# Varying a minibinder against a Lokiarchaeota DUF3368 protein

The target was a DUF3368 domain-containing protein from the archaeal group Candidatus Lokiarchaeota. Its site combined a helix bearing lysines and hydrophobic side chains with a neighboring stretch of aromatic residues and prolines.

Target sequence: MVISNSSPLIQLTRLGKINYLFKLVKHINIPKAVYDEVVVKGKLKNYSEAFTIESFIKEEKIVVTNLNSFDESFYPPLSRGELEALELAKQKNELLLIDEKKARNLAQILQIEHQTTIATIFEFLISKNIDFSEYKSNLKNYAENSWVSADVIQEYIEKGEDYGR

Starting 72-residue minibinder: DEILAWIIREARSPESIALNRELAEDRDGEMTVAELYRRFLALVGMTEATPDADRFLVWSVYFALEDRERRQ

The binder laid its fourth helix across target Phe74, Pro76, Pro77, Leu106, Ile109 and Leu110, with target Asp71 at one end and Lys101 and Lys102 at the other. Its third helix reached target Gln108 and Ile109.

All structures and outcomes here were computed by a structure prediction model, and real binding may differ. Each trial made substitutions in the parent sequence, meaning the best binder so far, and was compared with it.

## Trial 1: Tyr37Val

According to the structural model, Tyr37Val left binding about the same. On the binder's third helix, tyrosine had rested against target Ile109 and hydrogen-bonded to its backbone. Valine made no lasting contact, suggesting that tyrosine had contributed little overall. The parent sequence was retained.

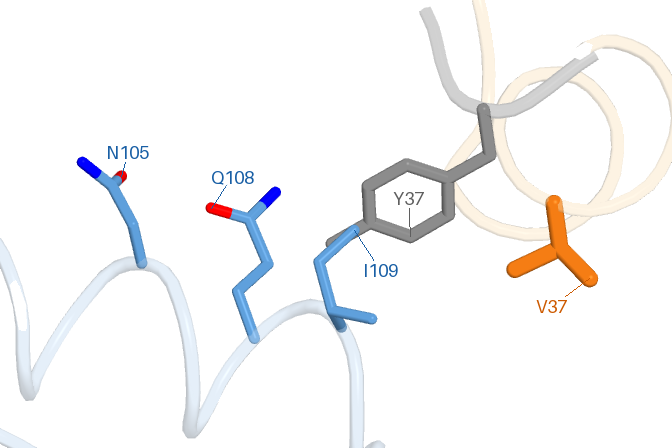
Tyr37Val near target Asn105, Gln108 and Ile109, with the old side chain gray, the new one orange and target residues blue. Each close-up shows one of several predicted models, with close polar atoms joined by dashes; the text follows the consensus of the predictions, so the two can differ.

## Trial 2: Leu57Asp

Leu57Asp was predicted to be unfavorable for binding. The fourth-helix leucine had packed against target Ile109, and with aspartate the binder could not be placed reliably. Burying a charge beside a hydrophobic side chain was probably too costly.

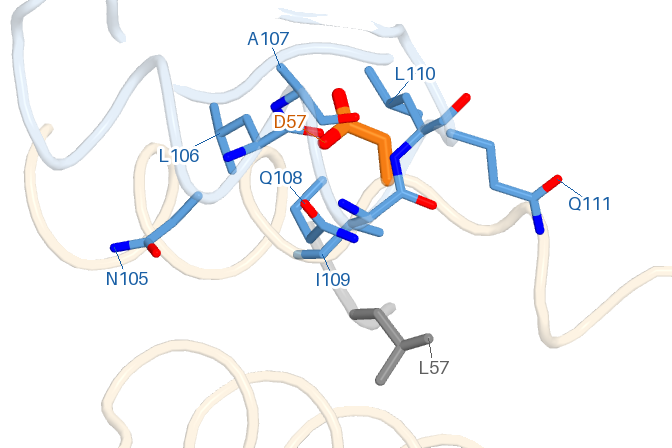
Leu57Asp overlaid on the earlier pose, beside target residues Asn105 through Gln111.

## Trial 3: Trp59Tyr

The predicted effect of Trp59Tyr was weaker binding. This fourth-helix tryptophan had hydrogen-bonded to the backbone of target Phe74 while covering Tyr75, Pro76 and Pro77. The variant's placement was uncertain, perhaps because tyrosine's smaller ring could not supply both interactions at once.

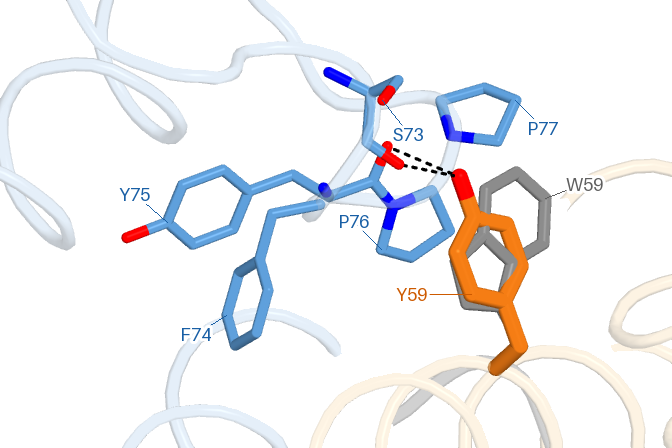
Trp59Tyr beside target Ser73, Phe74, Tyr75, Pro76 and Pro77.

## Trial 4: Tyr37Leu + Val58Phe

In the model, Tyr37Leu + Val58Phe decreased binding and left no dependable pose. Binder Val58 had nestled among target Phe74, Pro76, Leu106 and Leu110, where phenylalanine may have been too bulky. Leucine also lacked the hydroxyl that Tyr37 had offered target Ile109's backbone, so the effects could not be separated.

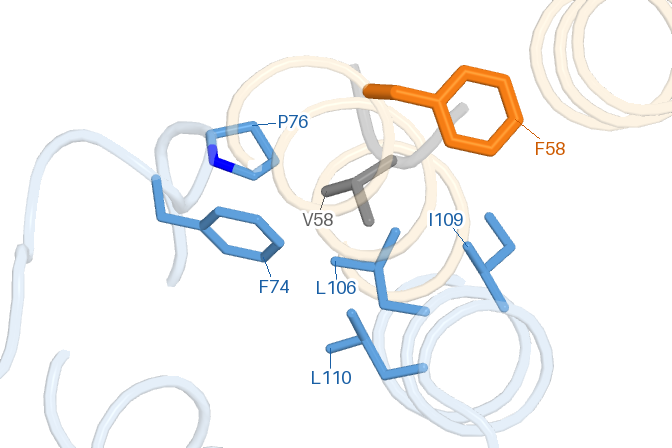
Val58Phe overlaid on the earlier pose, among target Phe74, Pro76, Leu106, Ile109 and Leu110.

## Trial 5: Leu57Arg + Leu65Val

The prediction for Leu57Arg + Leu65Val was unfavorable, with no clear docking position. Binder Leu57 had touched target Ile109, and binder Leu65 had lain against target Lys102 and Asn105. A charge at the first position could have hurt, as could a shorter, less helix-friendly residue at the second.

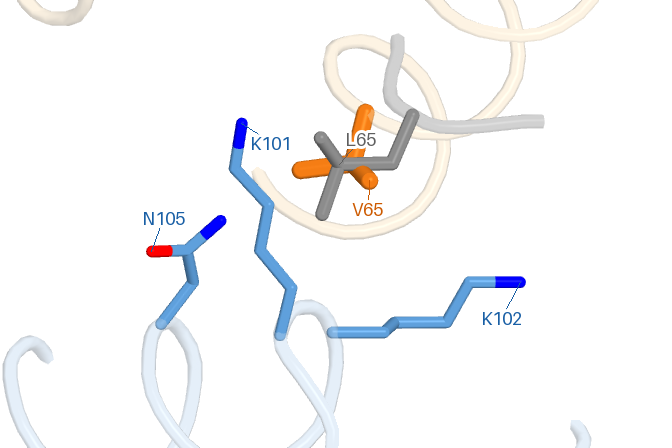
Leu65Val near target Lys101, Lys102 and Asn105.

## Trial 6: Trp59Lys + Glu69Tyr

Binding was expected to weaken with Trp59Lys + Glu69Tyr. The pair removed both the ring covering target Tyr75, Pro76 and Pro77 and a carboxylate that had formed a salt bridge with target Lys102. Either loss might explain why no reliable complex emerged.

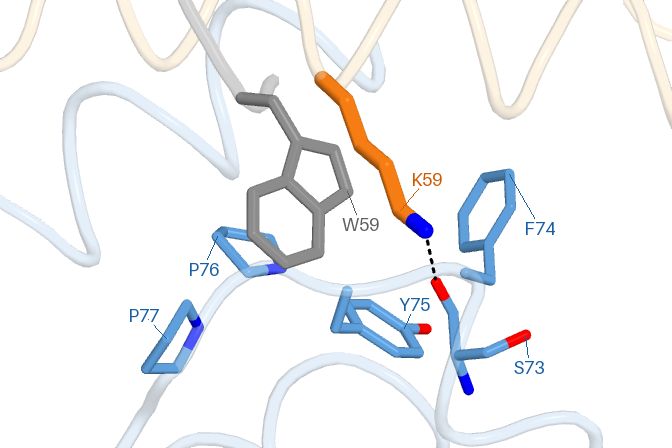
Trp59Lys beside the target stretch from Ser73 to Pro77.

## Trial 7: Val61Thr + Tyr62Phe

The model indicated that Val61Thr + Tyr62Phe reduced binding, leaving the pose in doubt. Binder Val61 had met target Ile109, while binder Tyr62 had contacted target Pro76, Pro77 and Lys102. Both substitutions roughly preserved shape, so adding a hydroxyl at a hydrophobic contact, or removing one from the ring, may have mattered.

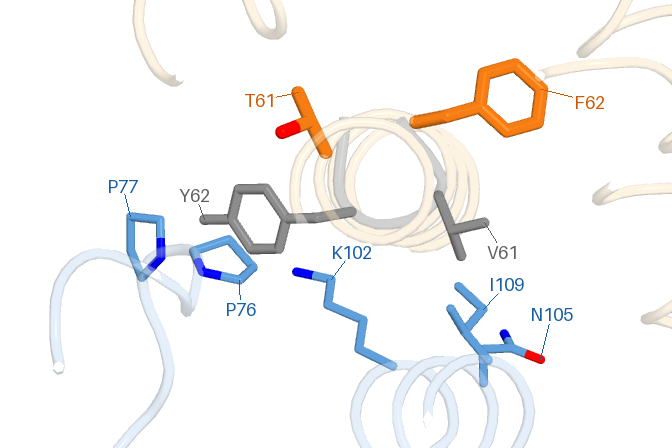
Val61Thr + Tyr62Phe overlaid on the earlier pose, with target Pro76, Pro77, Lys102, Asn105 and Ile109.

## Trial 8: Tyr37Arg

Tyr37Arg was computed to be strongly favorable. Arginine kept the packing and backbone hydrogen bond to target Ile109, and also leaned on and hydrogen-bonded to target Gln111. Its long, flexible chain, tipped with hydrogen-bond donors, plausibly suited this boundary between hydrophobic and polar surface.

Elsewhere, binder Leu36 gained contact with target Ile109, and binder Asp54 with target Leu110. This variant became the parent sequence.

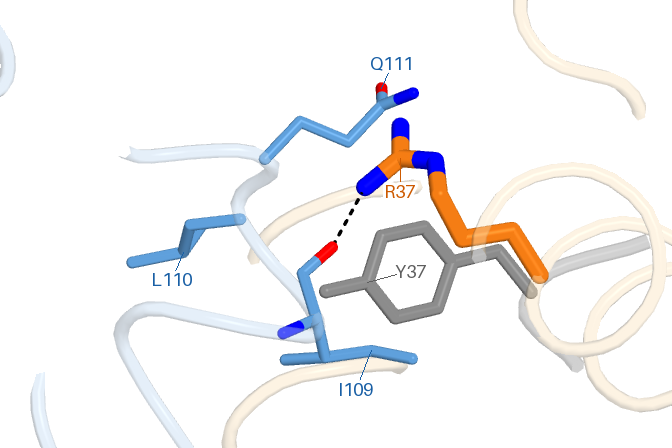
Tyr37Arg with target Ile109, Leu110 and Gln111, the old binder overlaid on the new pose.

## Trial 9: Ile7Leu + Asn20Leu

The computed result of Ile7Leu + Asn20Leu was weaker binding. These positions, in the binder's first and second helices, had no steady target contact before or after.

Binder Leu36 and Leu57 lost contact with target Ile109, and a hydrogen bond to target Ser73's backbone passed from binder Arg55 to Trp59. Binder Leu23 gained a backbone hydrogen bond to target Gln108. The helices may have settled differently, but the contacts gave no direct explanation.

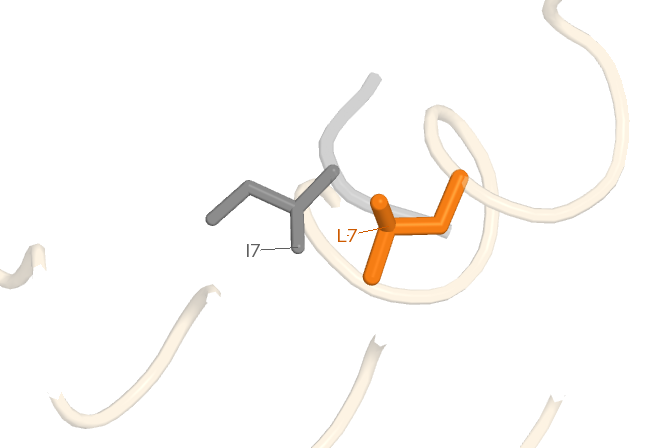
Ile7Leu, with the old binder overlaid on the new pose and no target residue close enough to draw.

## Trial 10: Trp59Ile + Tyr62Ile

According to the model, Trp59Ile + Tyr62Ile greatly decreased binding, and no trustworthy pose remained. Both rings over target Pro76 and Pro77 were gone, along with the hydrogen-bond donor for target Phe74's backbone. Flat aromatic faces pack well against proline, a fit that branched isoleucines probably could not reproduce.

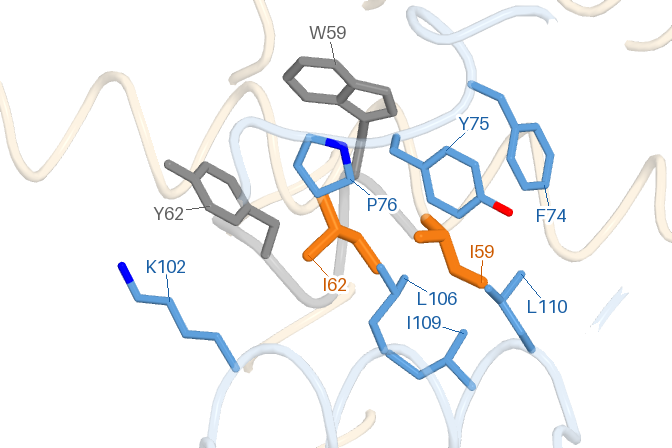
Trp59Ile + Tyr62Ile with target Phe74, Tyr75, Pro76, Lys102, Leu106, Ile109 and Leu110.

## Trial 11: Glu66Lys

Glu66Lys was strongly unfavorable in the prediction. The fourth-helix glutamate had formed a salt bridge with target Lys102, and after the charge reversal the binder had no convincing placement. Attraction had presumably turned into repulsion.

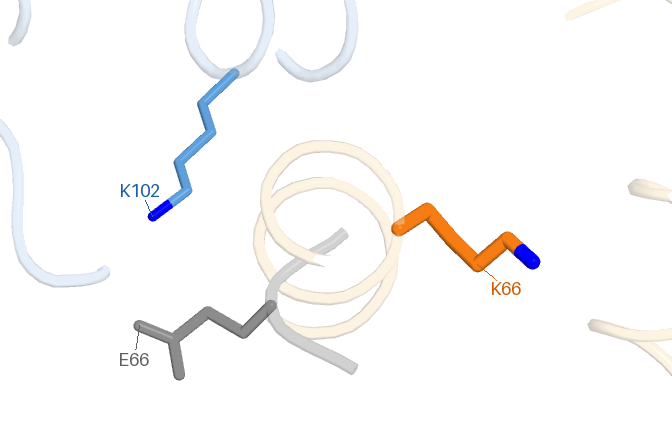
Glu66Lys overlaid on the earlier pose, near target Lys102.

## Trial 12: Asp54Glu + Val58Ala

The expected effect of Asp54Glu + Val58Ala was weaker binding. Glutamate preserved aspartate's contacts with target Phe74 and Leu110. Alanine reached only target Leu110, giving up Phe74, Pro76 and Leu106. An underfilled hydrophobic pocket was a plausible cause, although neither substitution was tested alone.

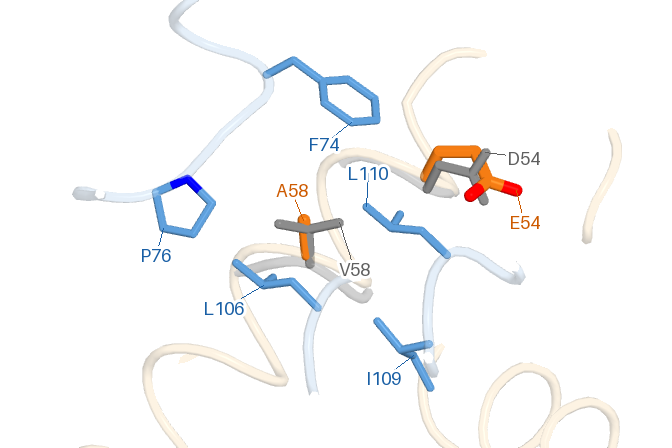
Asp54Glu + Val58Ala among target Phe74, Pro76, Leu106, Ile109 and Leu110.

## Trial 13: Arg55Tyr + Leu65Ala

Modelled binding decreased with Arg55Tyr + Leu65Ala. Tyrosine still touched target Phe74, but replaced the salt bridge to target Asp71 with a hydrogen bond and lost arginine's hydrogen bonds to target Ser73. Alanine reached target Lys102 but not Asn105, and binder Tyr62 also slipped off that lysine. Losses at either end of the helix could have contributed.

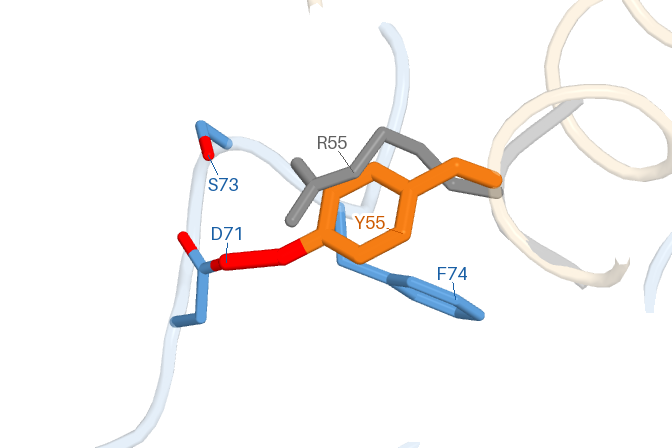
Arg55Tyr beside target Asp71, Ser73 and Phe74.

## Trial 14: Phe40Leu + Arg68Glu

Phe40Leu + Arg68Glu was predicted to be favorable. Binder Arg68 had held a positive charge near target Lys101, whereas glutamate formed a salt bridge with it. On the binder's third helix, Phe40 had made no steady contact, and leucine only grazed target Ile109.

Replacing repulsion with attraction seemed the simplest explanation, but the pairing left the credit unresolved. Both substitutions joined the parent sequence.

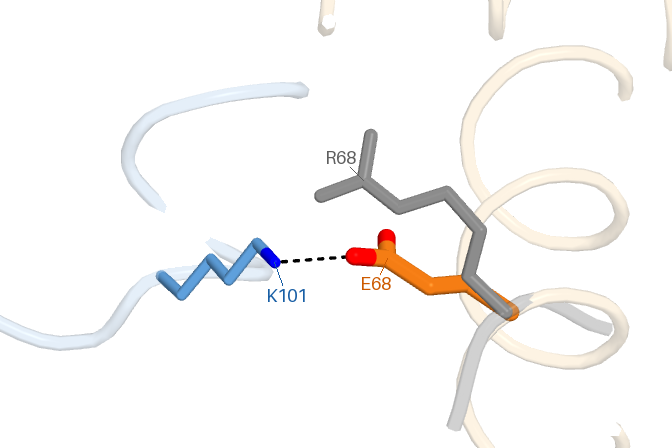
Arg68Glu beside target Lys101.

## Trial 15: Tyr62Val + Leu65Pro

The predicted effect of Tyr62Val + Leu65Pro was much weaker binding. Valine retained target Pro76 but lost Pro77 and Lys102, proline gave up the contacts with target Lys102 and Asn105, and the binder shifted. Beyond the lost packing, proline may have distorted the fourth helix, since it cannot donate a backbone hydrogen bond.

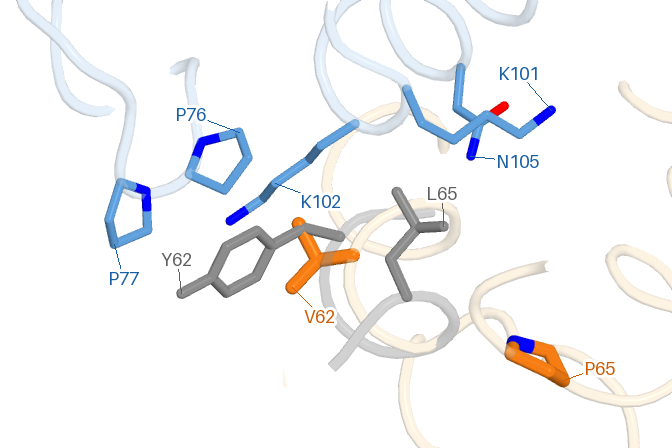
Tyr62Val + Leu65Pro with target Pro76, Pro77, Lys101, Lys102 and Asn105.

## Trial 16: Leu57Val

In the model, Leu57Val left binding essentially unchanged, and it was not carried forward. Valine still met target Ile109, which binder Val33 now touched too, while binder Arg55 lost its hydrogen bond to target Ser73's backbone. Given the earlier charged variants, hydrophobic character seemed more important at position 57 than exact size.

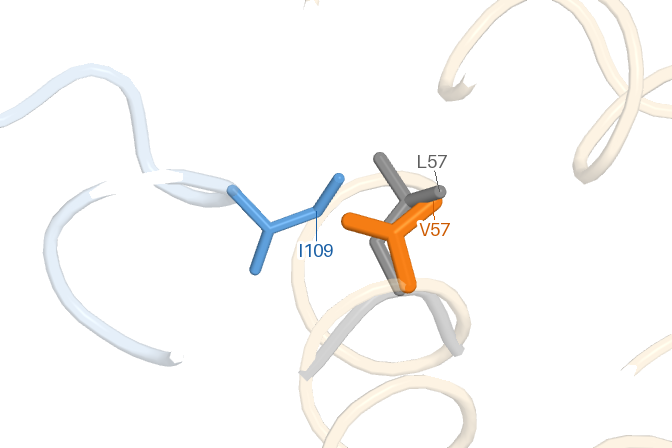
Leu57Val beside target Ile109.

## Trial 17: Trp59Tyr

Trp59Tyr, now made in the updated parent sequence, was computed to be strongly unfavorable. Tryptophan had hydrogen-bonded to the backbones of target Ser73 and Phe74 and covered Tyr75, Pro76 and Pro77. Tyrosine again left the pose unresolved, suggesting that gains elsewhere could not replace the indole ring.

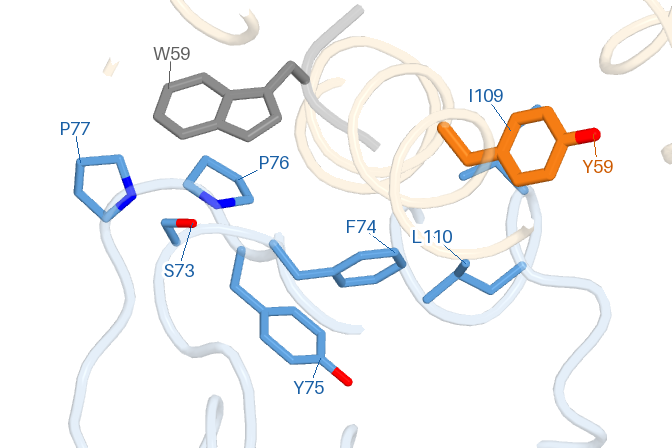
Trp59Tyr overlaid on the earlier pose, with target Ser73 through Pro77, Ile109 and Leu110.

## Trial 18: Asp54Leu

With Asp54Leu, binding was expected to be neither stronger nor weaker. Leucine touched target Phe74 but no longer Leu110. Target Ile109 gained binder Val33 and lost binder Leu57, and binder Arg37 lost its hydrogen bond to target Gln111. Any hydrophobic benefit may have been offset, and the parent sequence kept Asp54.

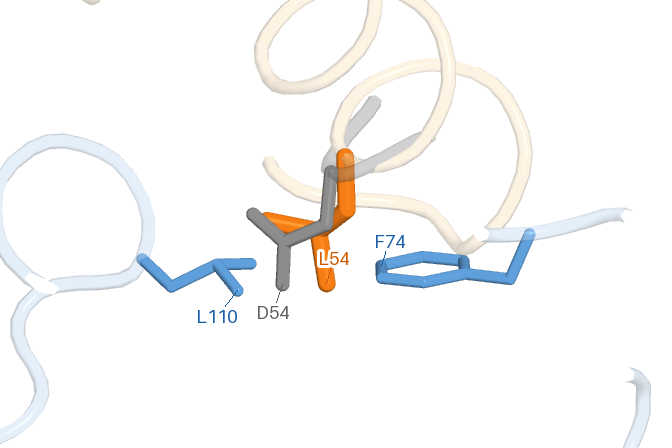
Asp54Leu near target Phe74 and Leu110.

## Trial 19: Leu23Tyr + Leu36Met

According to the structural model, Leu23Tyr + Leu36Met increased binding. On the binder's second helix, Leu23 had only brushed target Gln108, whereas tyrosine hydrogen-bonded to it. On the third, methionine maintained leucine's packing against target Ile109, now joined by binder Val33. The added polar contact, a closer fit or both may have helped, and the pair was kept.

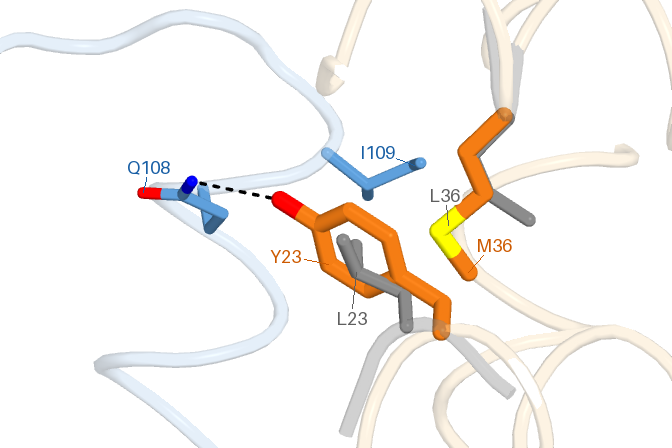
Leu23Tyr + Leu36Met beside target Gln108 and Ile109.

## The resulting design and the target's preferences

The best design overall carried Leu23Tyr + Leu36Met + Tyr37Arg + Phe40Leu + Arg68Glu. Its predicted binding was far better than that of the start, and its interface was modelled with confidence.

Final sequence: DEILAWIIREARSPESIALNREYAEDRDGEMTVAEMRRRLLALVGMTEATPDADRFLVWSVYFALEDEERRQ

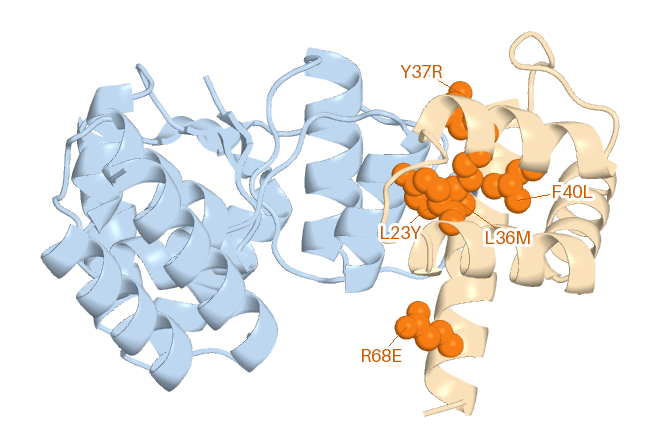
The whole final complex, with the target pale blue, the binder pale orange and side chains that differ from the start as orange spheres.

The predictions favored a hydrophobic face on the binder's fourth helix. Trp59 and Tyr62 covered the target's prolines, medium-sized Val58 fitted between target Phe74 and Leu106, and leucine or valine at position 57 joined Val61 against target Ile109. Binder Leu65 extended this face toward target Asn105. Evidence was clearest for positions 57 and 59, since the others changed only in pairs.

Around that face, the predictions favored complementary polar groups: binder Arg55 opposite target Asp71, and binder Glu66, Glu68 and Glu69 opposite target Lys101 and Lys102. Arginine at binder position 37, reaching target Gln111 and the Ile109 backbone, gave the clearest predicted gain. Binder Tyr23 and Met36 were favored together beside target Gln108 and Ile109, while position 54 tolerated leucine as well as aspartate.

The predictions argued against replacing binder Trp59, putting a charge at position 57 or making position 66 positive. The paired trials also cautioned against resizing binder Val58, removing the ring at position 62, and placing a short side chain or proline at position 65.